Antibody variants against a DUF2922 domain-containing protein

Target, a DUF2922 domain-containing protein: MASEKFIVLQFKKNRGQIVPGEMRQASNAVSAEKIAAAMAPRVIGVAAYSVMVDEETGDMASPRLISQHGETTDIAA

Starting antibody Fv, with heavy (H:) and light (L:) chains each numbered sequentially: VH: QVQLQESGAGLVKPSETLSLTCGVAGGYIYFRSWSWIRQPPGKGLEWIGEIKLFGKTNYNPSLKSRVTISVDTSKSQFSLKLSSVTAADTAVYYCARLTRLSGRGLAFAYWGQGTLVTVSS VL: DIQMTQSPSILSASVGDRVTITCRASQSISNRLAWYQQKPGKAPTLVIYDASSLESGVPSRFSGTESGTEFTLTISSLQPDDFATYYCQQSSSLPYTFGQGTKLEIK

The two are predicted to dock like this:
């Protein structure tokens, strides 16, 4: 029902708050980490996560941090 | 509590594009899936389509060539565009969230209040 | 597409009555059937999911059953708040489809 997916999430500043921005899918944890590292010099913050995705609804849950760079915020909270 | 609110122009001319936005408040907003559903006055409900994680969309085949659903995570909004409208597209438009309630139990547990869009010259 | 056919289209009843609304699917949908209540000028609200499971906060006088491709919504003792239009909806396959509705009105 749920499946593990790997994402790279860019963060940006909106009205003084660090908020999630654009999101990319990666094929595995190593790829997610590499993509995040490559993006880091060009963004305020970026993080790679493993997430559980409900296959029917597309909802994401249970994010696990793989790596982070710069200013990020907790997406689980 | 998740709250949904539709907004956009209530009057659209024939052949133009209907454009609506759903604002999402209360709860974990990012990385969710969202639907649009419409109801012509005095008639039943029609599912228009959905947008899921990673931008995947599914559209009702009856509308597919005219529908675009998109999400703007920075604004906590998702949007509907319906091109080439006619009087048949006059309806109350709802944004809604399909939710898993138990094992296989899928249902629309969260709805906006709806907004009437009239297609008229 | 899976067609959902409700009957009756209009049902007149009195407070205290037991009422039953029927929804038939054009093919098997397992238990992937929801019932919604809609009052004039308002959005639908979920009553039943998985054919027979009550949504949180819904009175126990509401119940749902399934037999093959035929589904029922029953209100055991009708209350004034229950006069509304009811829709069934399948979530077995895309596109998700709704029945045409049953208006439950005061006799």
């Amino acid at each position: 029902m749920a499946s593990e997916k790997f994402i790279v999430l860019q963060f940006k500043k909106n009205r003084g708050q660090i908020v999630p921005g654009e999101m990319r899918q990666a094929s595995n944890a190593v790829s997610a980490e590499k993509i995040a590292a490559a993006m880091a010099p060009r963004v305020i913050g970026v993080a790679a996560y493993s997430v559980m995705v409900d296959e029917e609804t597309g909802d994401m849950a249970s994010p696990r941090l793989i790596s982070q760079h710069g200013e990020t915020t907790d997406i689980a909270a | 509590q998740v709250q949904l609110q539709e907004s956009g122009a209530g009057l659209v001319k024939p052949s133009e594009t209907l454009s609506l936005t759903c604002g999402v408040a209360g709860g974990y907003i990012y990385f969710r899936s969202w639907s649009w559903i419409r109801q012509p006055p005095g008639k039943g409900l029609e599912w228009i389509g959905e947008i899921k994680l990673f931008g995947k969309t599914n559209y009702n085949p009856s509308l597919k060539s005219r529908v675009t659903i998109s999400v703007d995570t920075s604004k906590s909004q998702f949007s509907l565009k319906l091109s080439s409208v006619t009087a048949a597209d006059t309806a109350v438009y709802y944004c809604a969230r399909l939710t898993r309630l138990s094992g296989r139990g899928l249902a629309f547990a969260y709805w906006g209040q709806g907004t009437l869009v009239t297609v008229s010259s | 597409d899976i067609q959902m056919t409700q009957s009756p289209s209009i049902l007149s009843a009195s407070v205290g009555d037991r009422v039953t609304i029927t929804c038939r699917a054009s093919q098997s949908i397992s238990n992937r059937l929801a019932w919604y209540q809609q009052k004039p000028g308002k959005a639908p609200t979920l009553v039943i999911y998985d054919a027979s499971s009550l949504e949180s906060g819904v009175p126990s006088r509401f119940s749902g059953t399934e037999s093959g491709t035929e589904f029922t919504l029953t209100i055991s003792s009708l209350q004034p708040d229950d006069f509304a239009t009811y829709y069934c909806q399948q979530s077995s396959s895309l596109p998700y489809t709704f029945g045409q509705g049953t208006k439950l009105e005061i006799k």

All structures and binding outcomes described here are computed predictions, not measurements.

1. The starting design is the first template. H:p.Leu106Phe enlarges a CDR-H3 side chain that rests against target Glu56. The variant comes out level in the prediction, and the template stays. The ring touches both Glu56 and Thr57 of the target, so a larger hydrophobic group appears to fit without adding any advantage.

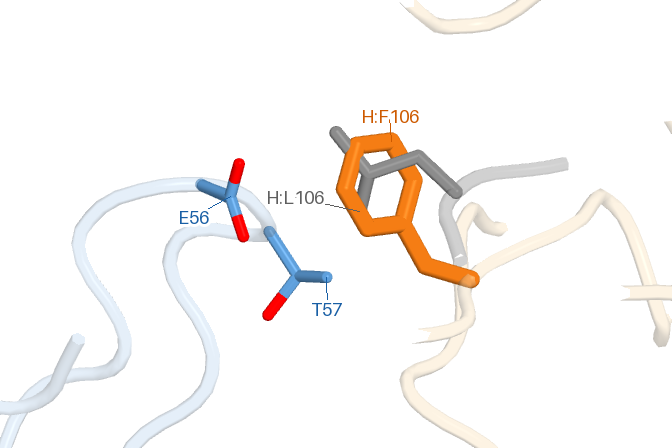
H:p.Leu106Phe beside Glu56 and Thr57, with the old side chain gray, the new one orange and target residues blue. Only one of the repeated predictions is pictured each time, with dashes for its possible hydrogen bonds; the text follows the consensus of the predictions, so the two can differ.

2. H:p.Arg100Asn replaces a CDR-H3 arginine that forms salt bridges with target Asp54 and Glu56. The prediction puts this variant behind the template. It has no reliable modelled pose, but a short, neutral amide probably cannot stand in for a long cation beside two carboxylates.

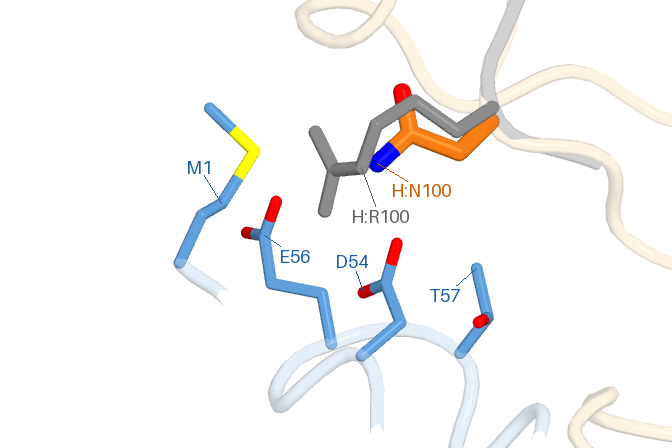
H:p.Arg100Asn laid onto the template's pose, with target Met1, Asp54, Glu56 and Thr57.

3. H:p.Leu53Thr and H:p.Arg100Lys are made together. The CDR-H2 leucine lies against target Met23, Val53 and Met60, while the arginine pairs with target Asp54 and Glu56. The combination comes out behind. Its placement is uncertain, and the cost could lie in reduced hydrophobic surface, lysine's different hydrogen-bonding geometry, or both.

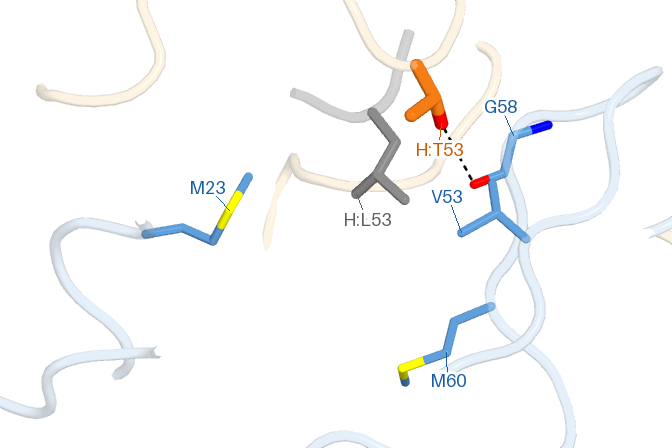
H:p.Leu53Thr with target Met23, Val53, Gly58 and Met60.

4. H:p.Arg32Lys changes a CDR-H1 residue that only grazes target Asp59, and H:p.Leu53Pro replaces the leucine on target Met23, Val53 and Met60. This variant comes out far ahead in the prediction and becomes the template. H:Lys32 forms a salt bridge with Asp59, and H:Pro53 sits against target Gly58. H:Tyr30 gains a hydrogen bond to the target's Gly21 backbone and H:Phe31 reaches target Ile7 and Val51, although bonds to the target backbone at Thr57 and Met60 are lost. Better charge pairing or a stiffer loop may be responsible, but neither substitution can be credited alone.

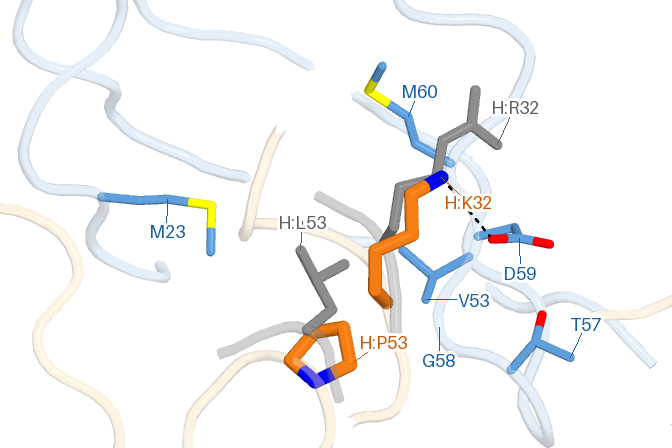
H:p.Leu53Pro and H:p.Arg32Lys with target Met23, Val53, Thr57, Gly58, Asp59 and Met60.

5. H:p.Phe31Leu removes a CDR-H1 ring that contacts target Ile7, Met23, Val51, Val53, Asp59 and Met60. The variant moves ahead and is the new template. The pose shifts: H:Leu31 and H:Lys32 both hydrogen-bond to the Met60 backbone, and H:Tyr28 meets target Ile75. These gains may outweigh the losses, which include the salt bridge from H:Lys32 and bonds to target Gly21 and Thr57.

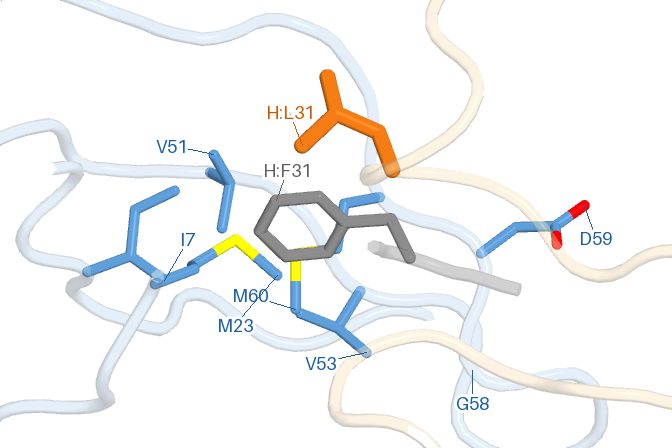
H:p.Phe31Leu with target Ile7, Met23, Val51, Val53, Gly58, Asp59 and Met60.

6. H:p.Lys32Tyr and H:p.Arg100His replace two cations, the lysine at target Asp59 and Met60 and the arginine bridging target Asp54 and Glu56. The pair falls far behind in the prediction. In a shifted pose, both new residues merely brush Asp59, and H:Arg97 loses its salt bridge to that residue. Withdrawing positive charge from an acidic stretch is the likely cause, though each substitution's share is unknown.

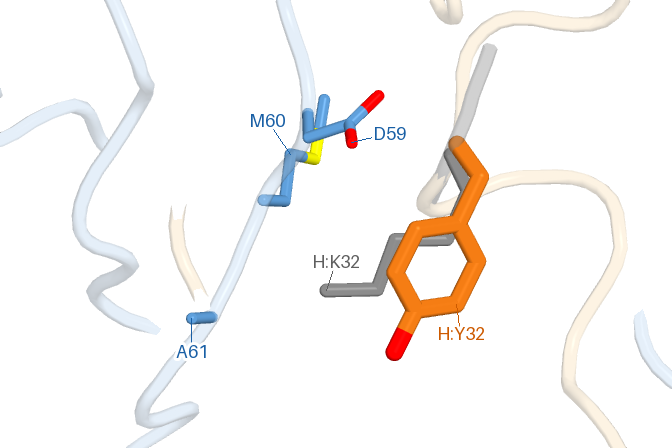
H:p.Lys32Tyr with target Asp59, Met60 and Ala61.

7. H:p.Phe54Leu trims a CDR-H2 side chain lying across target Met23, Arg24, Gln25 and Met60. It comes out ahead and is carried forward. Leucine touches the same residues, so the contacts do not explain the gain.

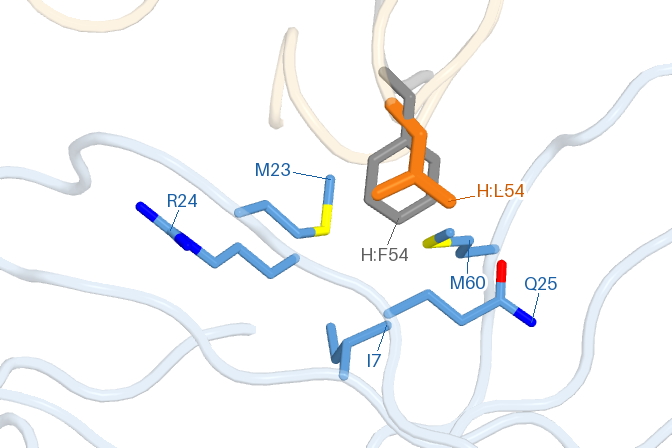
H:p.Phe54Leu with target Ile7, Met23, Arg24, Gln25 and Met60.

8. H:p.Leu106Lys puts a charge where leucine leans on target Glu56 and Thr57. The prediction leaves the variant far behind. Lysine makes a salt bridge and a backbone hydrogen bond with Glu56, but H:Arg100 loses its bridge to that residue and H:Lys52 loses its backbone bond there. The new cation seems to displace existing partners of Glu56.

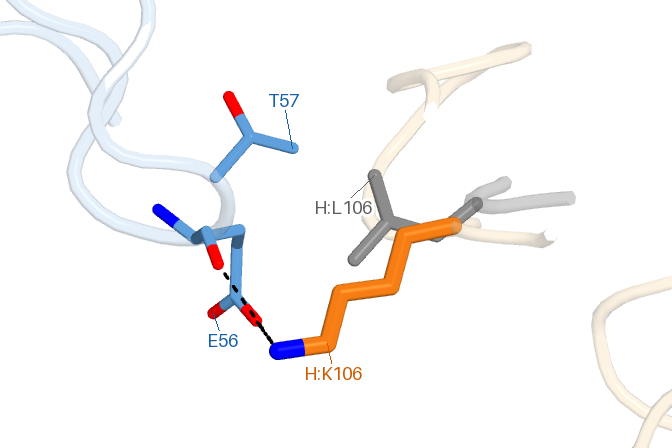
H:p.Leu106Lys with target Glu56 and Thr57.

9. H:p.Ser33Tyr replaces a serine hydrogen-bonded to target Asp59, and H:p.Leu54Gln replaces the leucine on target Met23, Arg24, Gln25 and Met60. Together they come out far behind. With no trustworthy pose, the cause remains open: tyrosine may crowd the serine's small site, or glutamine may suit the methionines poorly.

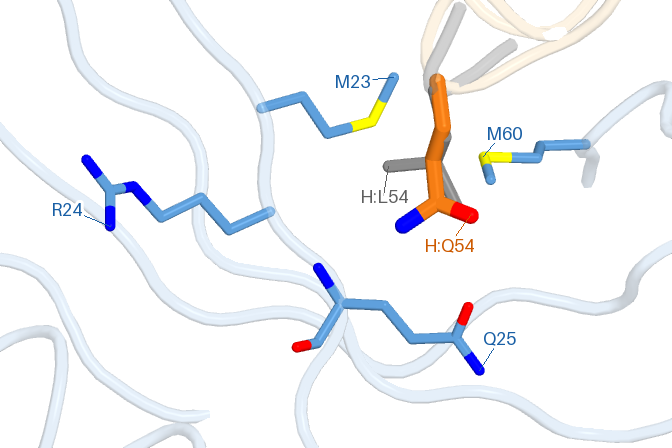
H:p.Leu54Gln laid onto the template's pose, with target Met23, Arg24, Gln25 and Met60.

10. H:p.Pro53Leu restores leucine where proline touches target Gly58 and Met60, while L:p.Arg32Tyr replaces a CDR-L1 arginine paired with target Glu56. This variant lands far behind the template. The model cannot place it with confidence. Loss of the light-chain charge and loosening of CDR-H2 are both plausible reasons.

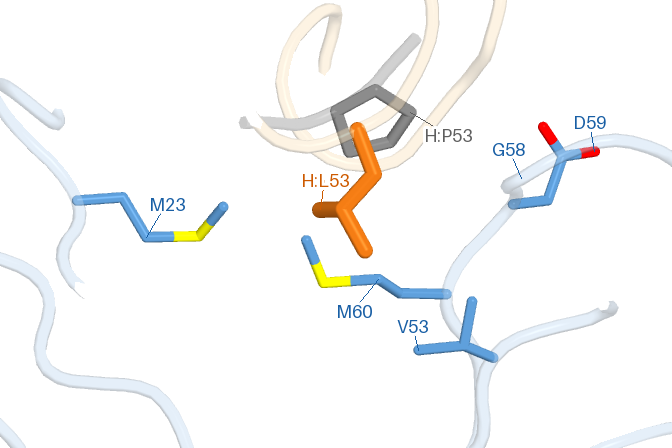
H:p.Pro53Leu with target Met23, Val53, Gly58, Asp59 and Met60.

11. H:p.Leu106Gln exchanges the leucine on target Glu56 and Thr57 for a neutral polar residue. In the prediction it comes out far behind. Glutamine scarcely reaches either residue, and H:Lys52 loses contact with Thr57. Since phenylalanine is tolerated here and lysine is not, the position appears to need a hydrophobic side chain, despite the acid nearby.

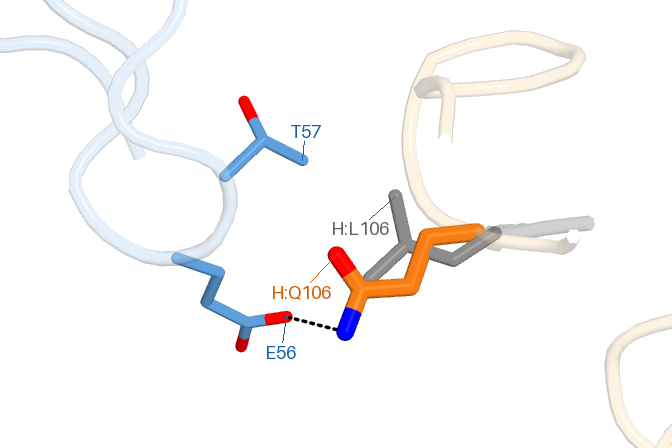
H:p.Leu106Gln with target Glu56 and Thr57.

12. H:p.Pro53Lys changes only the proline beside target Gly58 and Met60. The result is far behind the template. Lysine keeps the Met60 contact but leaves Gly58, and H:Leu106 comes away from target Thr57. Proline's compact, constrained ring probably holds a local shape that a long, flexible side chain cannot.

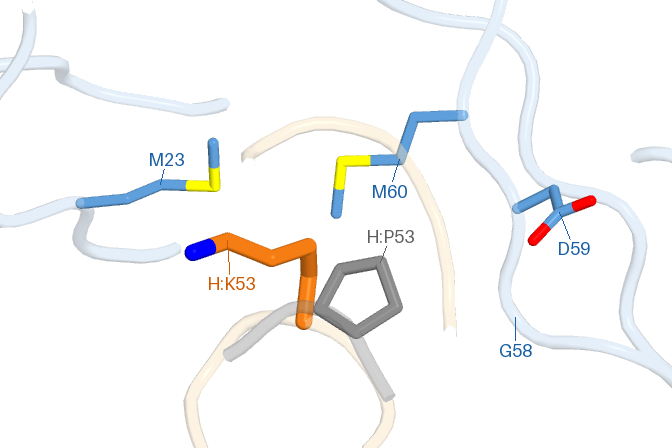
H:p.Pro53Lys with target Met23, Gly58, Asp59 and Met60.

13. H:p.Leu98Thr alters a CDR-H3 residue in only marginal contact with target Asp59. The variant comes out behind. Threonine is equally peripheral, while elsewhere H:Leu54 loses target Gln25 and H:Tyr28 gains target Ala77. These contacts offer no clear explanation, though an indirect effect on loop shape is possible.

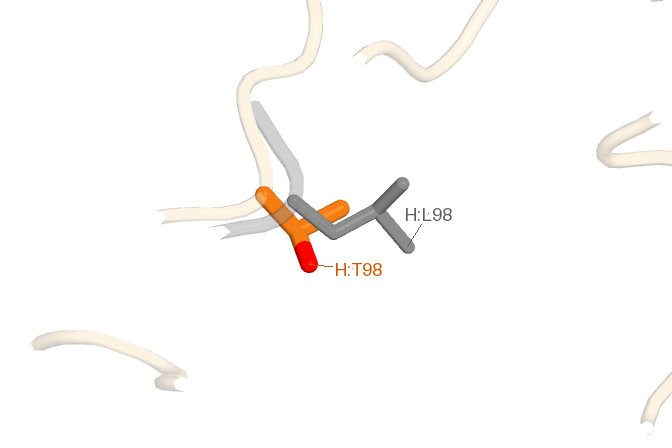
H:p.Leu98Thr, with no target residue close enough to be drawn.

14. H:p.Leu31His replaces a leucine that touches target Met60 and pairs with its backbone, and H:p.Leu98Tyr replaces the one near target Asp59. The prediction is about even, so the template is kept. Histidine preserves both Met60 interactions and tyrosine only skims the target, while H:Lys32 loses its bond to Met60. Backbone pairing at H:31 seems to tolerate different side chains, although the two substitutions could offset each other.

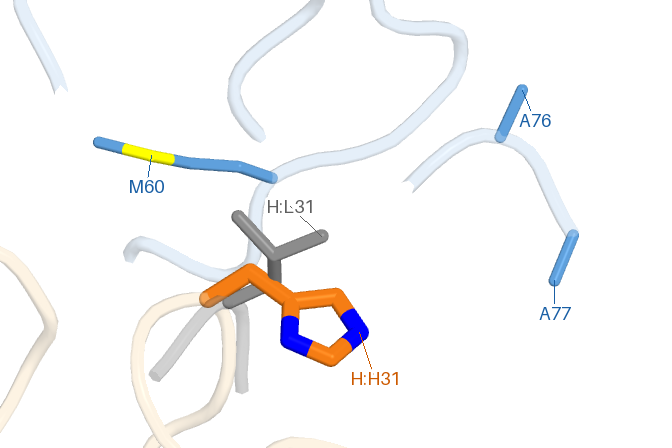
H:p.Leu31His with target Met60, Ala76 and Ala77.

15. H:p.Tyr30Gln removes a ring lying on target Leu9, Pro20 and Ile75, and H:p.Leu31Phe returns phenylalanine in place of the leucine on target Met60. The pair comes out ahead in the prediction and becomes the template. H:Gln30 hydrogen-bonds to the target backbone at Pro20 and Gly21. H:Phe31 keeps the backbone pairing with Met60 and covers target Leu9, Met23, Met60 and Ile75. It may be using space vacated by tyrosine, which would explain why leucine is preferred in trial 5, where H:Tyr30 is present.

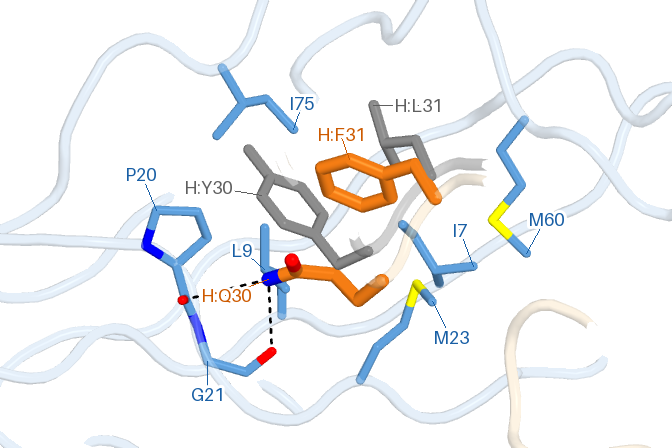
H:p.Leu31Phe and H:p.Tyr30Gln with target Ile7, Leu9, Pro20, Gly21, Met23, Met60 and Ile75.

16. H:p.Lys32Glu reverses the charge of a residue that touches target Asp59 and bonds to the Met60 backbone, while H:p.Leu54Phe enlarges the leucine on target Met23, Arg24, Gln25 and Met60. The prediction places this variant far behind. H:Glu32 makes no lasting contact, and H:Arg97 loses its bridge to Asp59. Repulsion between carboxylates probably contributes, but trial 7 suggests that phenylalanine carries a cost too.

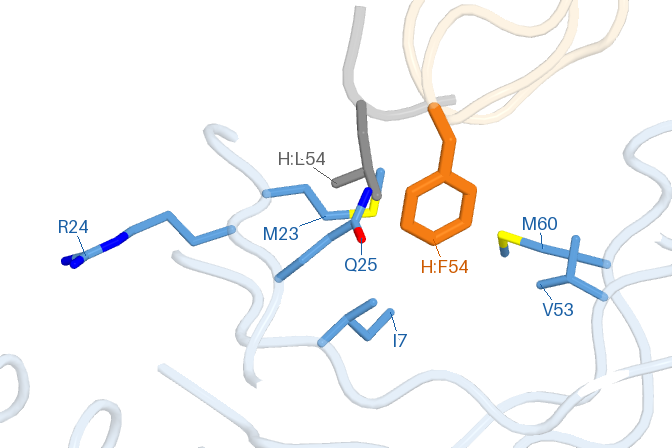
H:p.Leu54Phe with target Ile7, Met23, Arg24, Gln25, Val53 and Met60.

The best design is the template from trial 15, which comes out far ahead of the start and has a confidently predicted interface. Its net substitutions are H:p.Tyr30Gln, H:p.Arg32Lys, H:p.Leu53Pro and H:p.Phe54Leu.

Final sequence: VH: QVQLQESGAGLVKPSETLSLTCGVAGGYIQFKSWSWIRQPPGKGLEWIGEIKPLGKTNYNPSLKSRVTISVDTSKSQFSLKLSSVTAADTAVYYCARLTRLSGRGLAFAYWGQGTLVTVSS VL: DIQMTQSPSILSASVGDRVTITCRASQSISNRLAWYQQKPGKAPTLVIYDASSLESGVPSRFSGTESGTEFTLTISSLQPDDFATYYCQQSSSLPYTFGQGTKLEIK

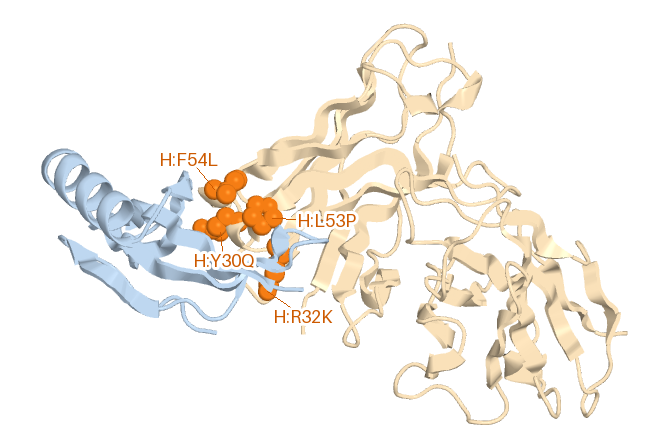
The final complex, with the target pale blue, the binder pale orange and side chains that differ from the start as orange spheres.

Around the target's acidic stretch, the predictions favor well-placed cations: H:Arg100 at Asp54 and Glu56, L:Arg32 at Glu56, H:Lys52 at the Glu56 backbone, and H:Arg97 and H:Lys32 at Asp59, where the small H:Ser33 adds hydrogen bonds. Of these, only H:Arg100 is tested alone. Among the charges, H:106 does best as a hydrophobic residue, either leucine or phenylalanine.

On the target surface around Met23 and Met60, the predictions favor proline at H:53, leucine over phenylalanine at H:54, and a residue at H:31 that pairs with the Met60 backbone. The best combination tried has phenylalanine there, with glutamine at H:30 bonding to the backbone of target Pro20 and Gly21.

The predictions disfavor stripping or reversing the cations, adding one that competes for target Glu56, and placing polar side chains at H:53 or H:106. Threonine at H:98 also fares poorly, and a paired trial casts doubt on bulk at H:33 and polarity at H:54.